The nanobody covers a patch of a DinB-like domain-containing protein from Bacillales, made up of a long loop broken by a short helical stretch, a second loop, and one face of a nearby helix.

Target: MKINNQARESLFVEVEHLTNEELNKKPSENEWSIKQVLEHLYLMEGAIAKTIQYQLSAGEDSVVGDKPIELSVNRSTKVQAPDFANPSDDFATLDELKEKLSQTHEALSAIAYNTPSDILRSKSYPHPVFGDMNLSQWIPFTAYHEMRHTEQIKEVKEKLGFN

Starting nanobody: QVQLVESGGGLVQAGGSLRLSCAASGFTGIILFDAWFRRAPGKEREFVAAIRASDGITYYTDSVKGRFTISRDHAKNTVSLQMNSLRPEDTAVYYCARNVPRRRGSRIESTSYWGQGTRVTVSA

This is the structural model for those sequences.
């Protein structure tokens, strides 16, 4: 979880000073607001945590090679968000978003703390680009995904003149 | 101007071999990864192989492990994909990618550059 905690700290540095109005402002009709990026992040982290829990309890053993998950920080390759991770247009406060992000982060941390590494490596789940990934790699993958979206937040702040 | 140019694609029978090559030019800084991706007809682009520049560690998608070998030639500034024991399901357009650091303001991120692709067709 070390890299996941670092990614979360960096994420909050970028948003902690913004007003709720600034968080909910879209840079354009076709681009996410910072609130929508934050919502996407907790939807993804929560889904990954639930997927790991399900595969640990009901998944078949599957030993797969490591994948280059560091490439997921790359902003030049855009993949559409899955439907379950599509953010709403609803207004949200920073406190609400921080609470949701903390809940999903704690869920993922509990898995990492309570599950032996060799057990996590004994099971896998497919990624649409990388193919089958062991459950141990899905944890730091969440961090690289979050880092990529932290850079997106910086871009939104620049477009809207926040800083 | 940075550029990646793939070569070595073509038509081959199942069980055959091909060697793809990717010539890189115009890159002046640190390289993080060189990689191969592919897009089969009617499918999305998928990861095939990667090599981390700092230590040479290689990564493969499971369906090609043991059959494909990625390598870098630093002197020629090329990355290659040796493809052995080819199967009809390996039929795709293969893309070379290079991932490099990108500075944006006061922060560091990464970005990938892509070649145009080279077509590989494996007949039964």
């Amino acid at each position: 979880m070390k890299i996941n905690n670092q990614a979360r700290e960096s994420l909050f540095v970028e948003v902690e000073h913004l007003t709720n109005e600034e968080l909910n402002k879209k840079p354009s009709e076709n681009e996410w607001s910072i609130k929508q990026v934050l919502e996407h992040l907790y939807l993804m982290e929560g889904a990954i945590a639930k997927t790991i829990q399900y595969q640990l309890s009901a998944g078949e053993d599957s030993v797969v090679g490591d994948k280059p998950i560091e490439l997921s920080v790359n902003r030049s390759t855009k993949v559409q968000a899955p439907d379950f991770a599509n953010p709403s247009d609803d207004f949200a406060t920073l406190d609400e978003l921080k609470e949701k992000l903390s809940q999903t982060h704690e869920a993922l941390s509990a898995i990492a703390y309570n599950t032996p590494s060799d057990i996590l490596r004994s099971k896998s789940y497919p990624h649409p680009v990388f193919g089958d990934m062991n459950l141990s790699q899905w944890i730091p993958f969440t961090a690289y995904h979050e880092m990529r979206h932290t850079e997106q937040i910086k871009e939104v702040k620049e477009k809207l003149g926040f800083n | 101007q940075v550029q990646l140019v793939e070569s070595g694609g073509g038509l081959v029978q199942a069980g055959g071999s091909l060697r793809l090559s990717c010539a890189a030019s115009g890159f002046t800084g640190i390289i993080l990864f060189d990689a191969w991706f592919r897009r089969a007809p009617g499918k999305e682009r998928e990861f095939v192989a990667a090599i981390r520049a700092s230590d040479g560690i290689t990564y493969y998608t499971d369906s090609v492990k043991g059959r494909f070998t990625i390598s870098r030639d630093h002197a020629k500034n090329t990355v290659s994909l040796q493809m052995n024991s080819l199967r009809p399901e390996d039929t795709a357009v293969y893309y070379c990618a290079r991932n490099v650091p990108r500075r944006r303001g006061s922060r560091i991120e990464s970005t990938s550059y892509w070649g145009q692709g080279t077509r590989v067709t494996v007949s039964a």

The structures here are computed, so every effect on binding is a prediction rather than a measurement. Numbering runs sequentially along each chain, without an antibody scheme. Each mutant alters the current lead, the best nanobody so far.

## Arg52Tyr

Problem: How does Arg52Tyr in CDR2 affect the starting design?

Solution: It is predicted to weaken binding greatly. Arg52 forms a salt bridge with target Glu70, which neutral tyrosine cannot do. That loss is a likely cause, though the mutant cannot be placed reliably on the target.

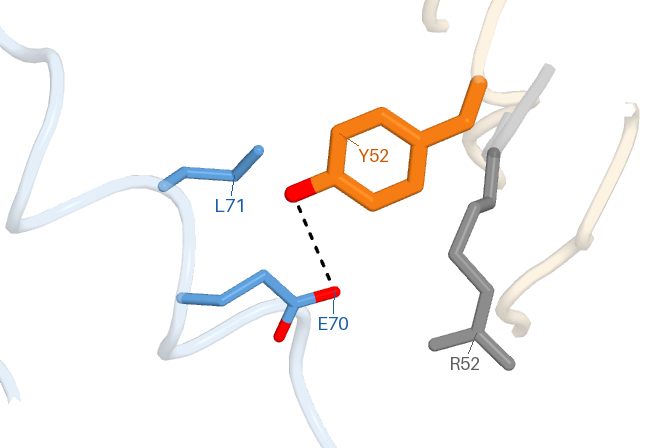
Arg52Tyr beside target Glu70 and Leu71, with the old side chain gray, the new one orange and target residues blue. These views use one predicted model apiece and draw its polar contacts as dashes; the description keeps to bonds found in a majority of the models.

## Ala50Met and Tyr59Gln

Problem: What follows from pairing Ala50Met with Tyr59Gln in CDR2?

Solution: The pair badly underperforms in silico. Ala50 rests against target Pro68, and Tyr59 against Lys67 and Pro68. Crowding by methionine or loss of the aromatic ring could be responsible, but the mutant's placement is uncertain.

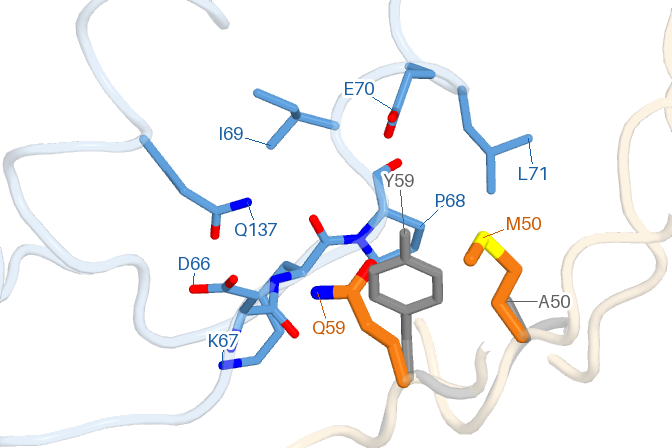
Ala50Met and Tyr59Gln overlaid on the earlier pose, near target Lys67 and Pro68.

## Ser110Tyr

Problem: What does Ser110Tyr do in CDR3?

Solution: It is expected to enhance affinity and becomes the current lead. Serine only grazes target Asn74, whereas tyrosine lies against Val73. This nonpolar contact probably helps, even as binder Glu109 stops packing against target Glu151.

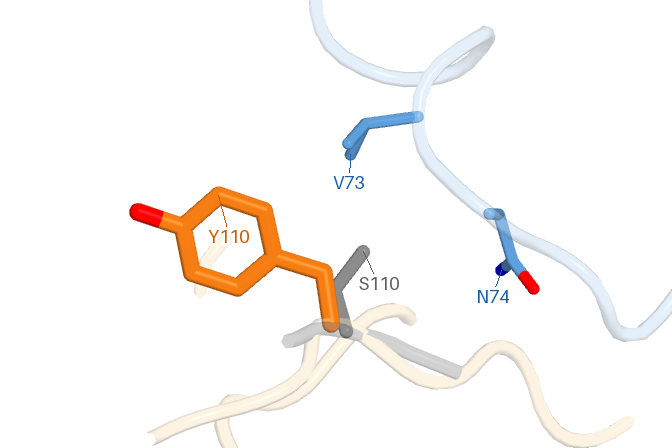
Ser110Tyr with target Val73 and Asn74.

## Arg107Asn

Problem: How does the CDR3 change Arg107Asn fare?

Solution: Predicted binding weakens. Arg107 makes salt bridges to target Glu151 and Glu158 and leans on Lys154, while asparagine merely brushes Lys154. This acidic helix appears to suit a long, positive side chain.

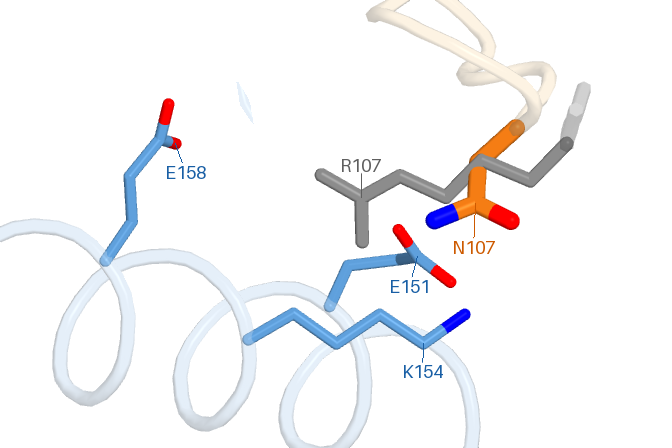
Arg107Asn with target Glu151, Lys154 and Glu158.

## Thr111Val

Problem: Does Thr111Val in CDR3 make a difference?

Solution: Expected affinity is about the same, and threonine stays. Threonine skims target Asn74, and the similarly shaped valine skims Asn74 and Ser76, suggesting that the hydroxyl adds little.

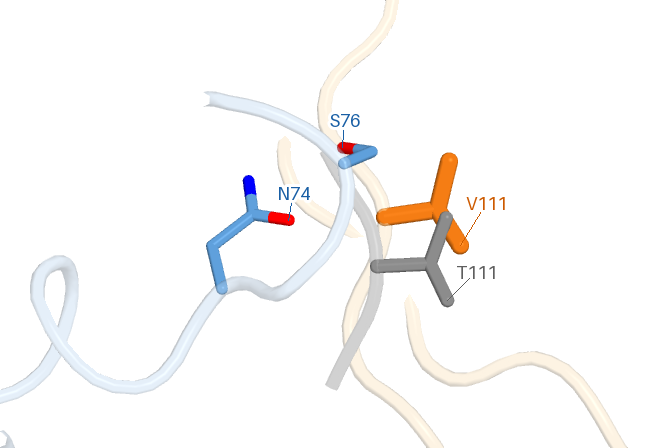
Thr111Val with target Asn74 and Ser76.

## Asn99Gln and Ser112Leu

Problem: What happens when CDR3 takes both Asn99Gln and Ser112Leu?

Solution: This mutant far outperforms the current lead in silico, and both changes carry forward. Gln99 retains asparagine's contact with target Leu71 and, being longer, adds a hydrogen bond to the Glu70 backbone. Leu112 trades serine's hydrogen bonds to target Asn74 for packing, while its backbone still bonds to Ser76.

In the binder's framework, Phe37 gains contact with target Leu71, and Trp114 gains a hydrogen bond to target Thr77. Neither change can be credited separately.

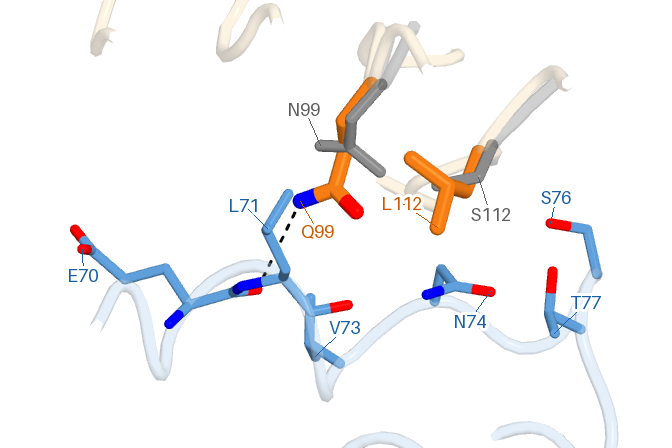
Asn99Gln and Ser112Leu with target Glu70, Leu71, Asn74 and Ser76.

## Ala50Ile and Gln99Leu

Problem: How do Ala50Ile in CDR2 and Gln99Leu in CDR3 perform together?

Solution: They are expected to reduce affinity sharply. No dependable bound arrangement emerges, so explanations are tentative: isoleucine may crowd target Pro68, and leucine's side chain cannot hydrogen-bond to the target's Glu70 backbone.

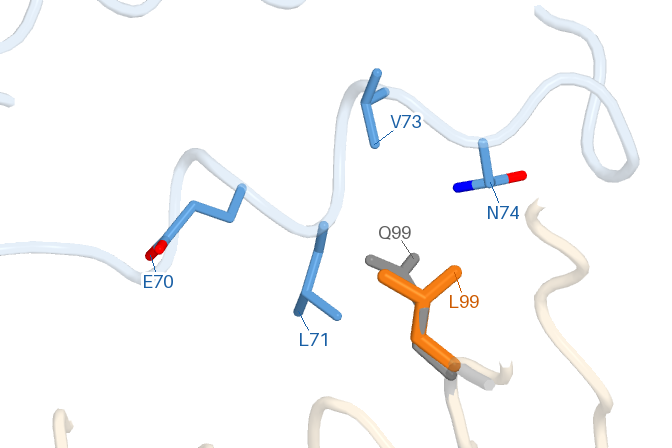
Gln99Leu overlaid on the earlier pose, near target Glu70 and Leu71.

## Gln99Ile and Glu109Lys

Problem: What is the net effect of Gln99Ile and Glu109Lys in CDR3?

Solution: Modelled binding is much weaker. Lys109 replaces an acid near target Glu151 and forms a salt bridge with Glu155, while binder Tyr110 and Leu112 gain contacts. Ile99 still meets target Leu71, but the bond to Glu70 disappears, as does binder Trp114's to target Thr77. Those losses may outweigh the gains.

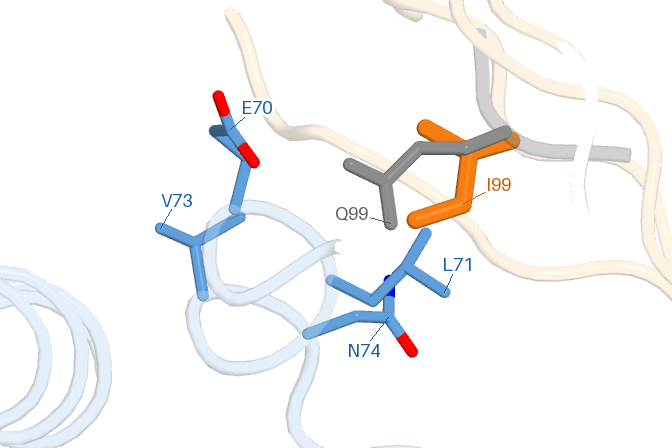
Gln99Ile with target Glu70 and Leu71.

## Leu112Asp

Problem: How does the interface respond to Leu112Asp in CDR3?

Solution: A large drop in affinity is predicted. Aspartate still contacts target Asn74 and gains a hydrogen bond to Thr77, but loses the backbone bond to Ser76. Binder Trp114 also lets go of Thr77, and binder Arg52 loses its salt bridge to target Glu70. A charge here seems to unsettle the wider interface.

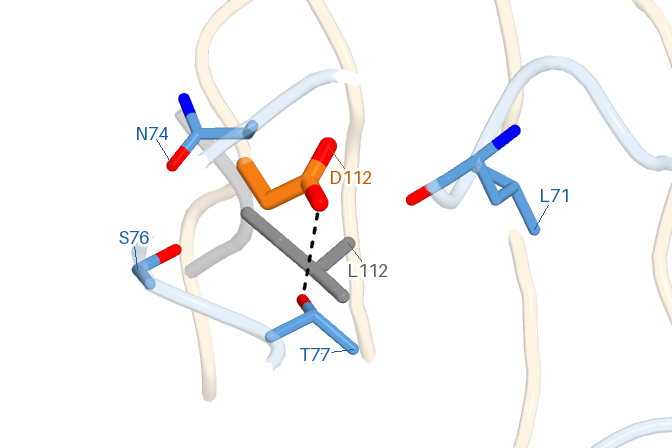
Leu112Asp with target Asn74, Ser76 and Thr77.

## Phe33Leu and Leu112Val

Problem: What comes of Phe33Leu in CDR1 plus Leu112Val in CDR3?

Solution: In silico, the mutant underperforms by a wide margin. Leu33 keeps target Glu70 and Leu71 but loses Pro68, and binder Phe47 no longer presses on target Val129. Val112 preserves leucine's contacts and adds a backbone bond to target Asn74. Looser packing is a plausible cause, though neither change is isolated.

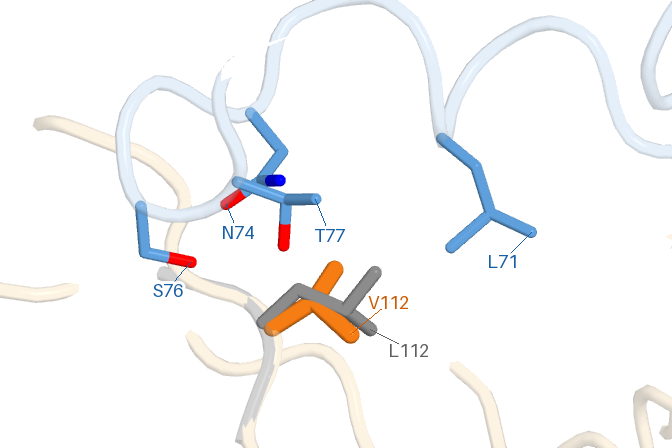
Leu112Val with target Asn74 and Ser76.

## Tyr59Asp

Problem: Where does Tyr59Asp in CDR2 rank?

Solution: It is predicted to weaken binding severely. Tyr59 spans target Asp66, Lys67 and Pro68. Aspartate offers less surface and might repel Asp66, although the mutant's modelled position is too uncertain to confirm this.

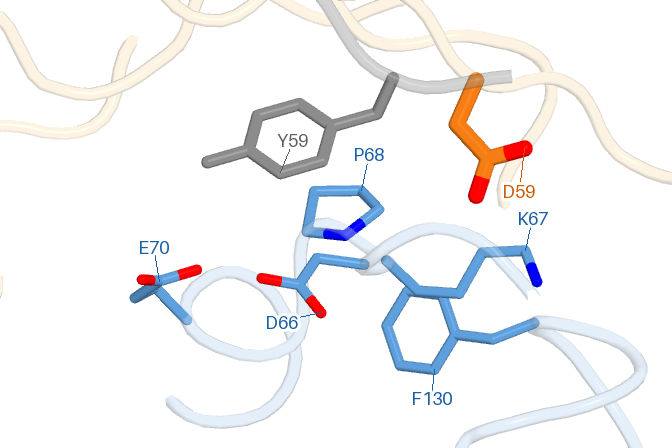
Tyr59Asp with target Asp66, Lys67 and Pro68.

## Thr111Gln

Problem: What is the effect of Thr111Gln in CDR3?

Solution: It is expected to reduce affinity. Threonine's light contacts with target Asn74 and Ser76 give way to no lasting contact, and binder Trp114 loses its bond to target Thr77. Since valine is tolerated, a compact, beta-branched residue may help position this stretch.

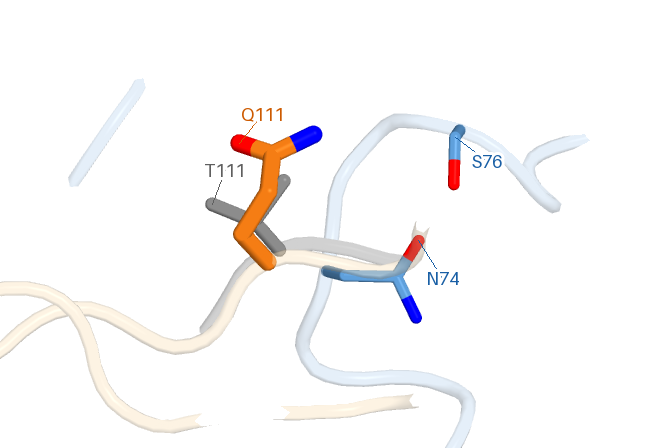
Thr111Gln with target Asn74 and Ser76.

## Glu109Arg

Problem: What does reversing a CDR3 charge with Glu109Arg do?

Solution: Predicted binding is essentially unchanged, so Glu109 stays. Arginine removes the like-charge pairing with target Glu151 and forms a salt bridge to Glu155, while binder Thr111 settles against target Ser76. These seemingly favorable contacts do not explain the flat result.

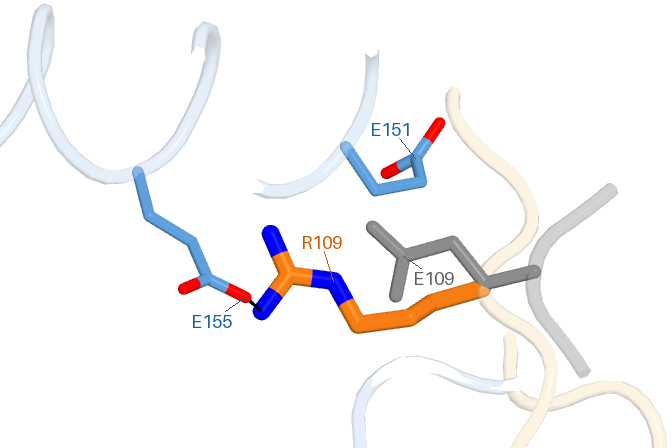
Glu109Arg with target Glu151 and Glu155.

## Arg52Met and Tyr110Asn

Problem: How does a mutant with Arg52Met in CDR2 and Tyr110Asn in CDR3 compare?

Solution: It heavily underperforms in silico, and its binding geometry is unresolved. Methionine cannot form the salt bridge to target Glu70, and asparagine lacks the ring that covers target Val73. Either loss could matter.

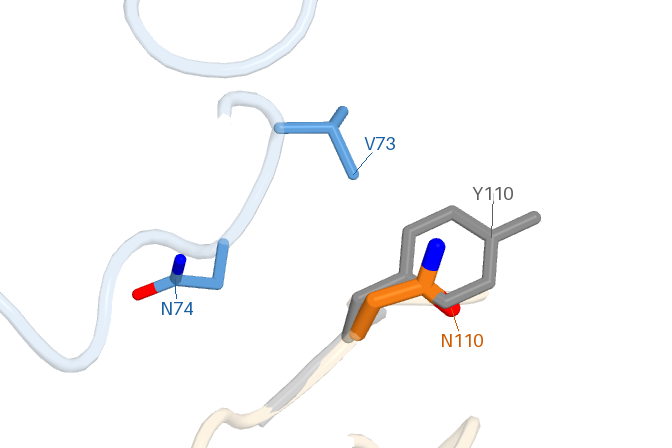
Tyr110Asn overlaid on the earlier pose, near target Val73 and Asn74.

## Pro101Arg

Problem: What happens with Pro101Arg in CDR3?

Solution: It is predicted to strengthen binding and joins the current lead. Neither residue contacts the target consistently, so the effect is presumably indirect. Binder Gln99 gains a hydrogen bond to target Asn74, and binder Glu109 no longer sits close to target Glu151. Replacing rigid proline may let the loop adjust.

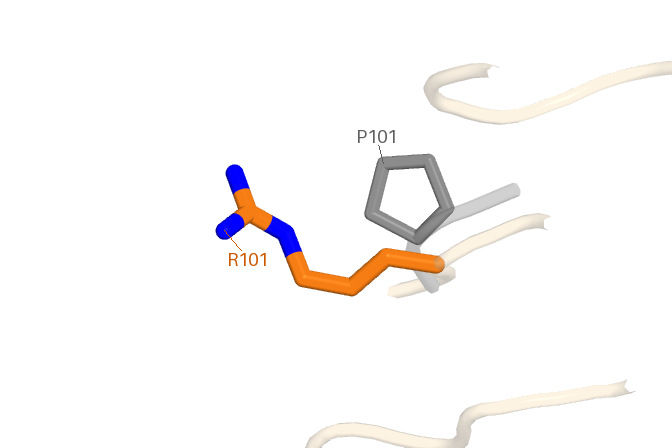
Pro101Arg, with no target residue near enough to draw.

## Tyr110Lys and Thr111Ser

Problem: What results from the neighboring CDR3 changes Tyr110Lys and Thr111Ser?

Solution: Expected affinity falls. Lys110 keeps target Val73 but loses Asn74, and Ser111 gives up packing against target Ser76, only grazing Asn74. Binder Trp114 loses its bond to target Thr77, and binder Arg107 approaches the like charge of target Lys154. Several of these shifts may contribute.

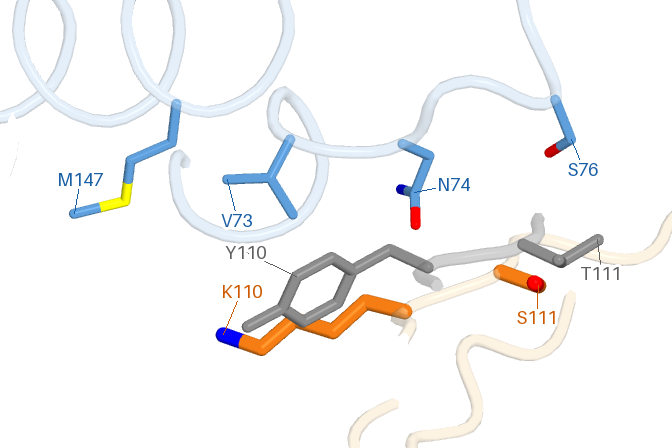
Tyr110Lys and Thr111Ser with target Val73, Asn74 and Ser76.

## What the predictions favor

The best design carries Asn99Gln, Pro101Arg, Ser110Tyr and Ser112Leu. It far outperforms the start in silico, with a confidently modelled interface.

Final nanobody: QVQLVESGGGLVQAGGSLRLSCAASGFTGIILFDAWFRRAPGKEREFVAAIRASDGITYYTDSVKGRFTISRDHAKNTVSLQMNSLRPEDTAVYYCARQVRRRRGSRIEYTLYWGQGTRVTVSA

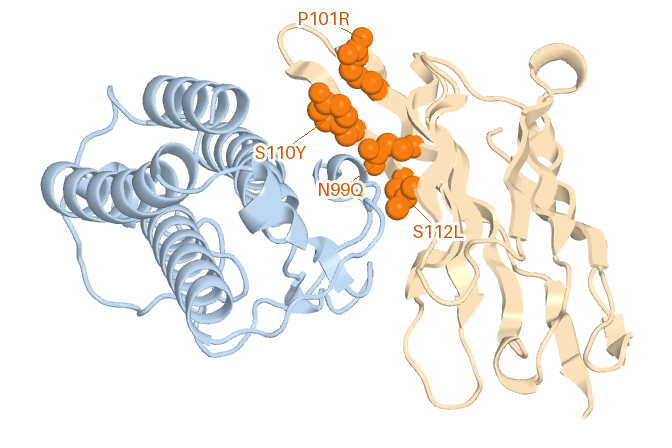
The final complex, with the target pale blue, the binder pale orange and the changed side chains as orange spheres.

The predictions favor aromatic cover over target Pro68, Leu71, Val129 and Phe130, supplied by binder Phe33, Phe37, Phe47 and Tyr59, with small Ala50 alongside. They also favor arginines at binder positions 52 and 107, facing target Glu70 and Glu158.

Along target Glu70 to Thr77, the preferred binder combines hydrogen-bonding Gln99 and Trp114, aromatic Tyr110, a beta-branched residue at 111 and nonpolar Leu112. Arginine is preferred to proline at 101, apparently for its effect on the loop.

The computed results argue against acids at binder positions 59 and 112, and against removing the salt-bridging arginines. Bulk at 50, aliphatic residues at 99 and loss of the ring at 33 are also suspect, though tested only in pairs. An added salt bridge at 109 brings no clear predicted gain, so preserving the existing packing and hydrogen bonds comes first.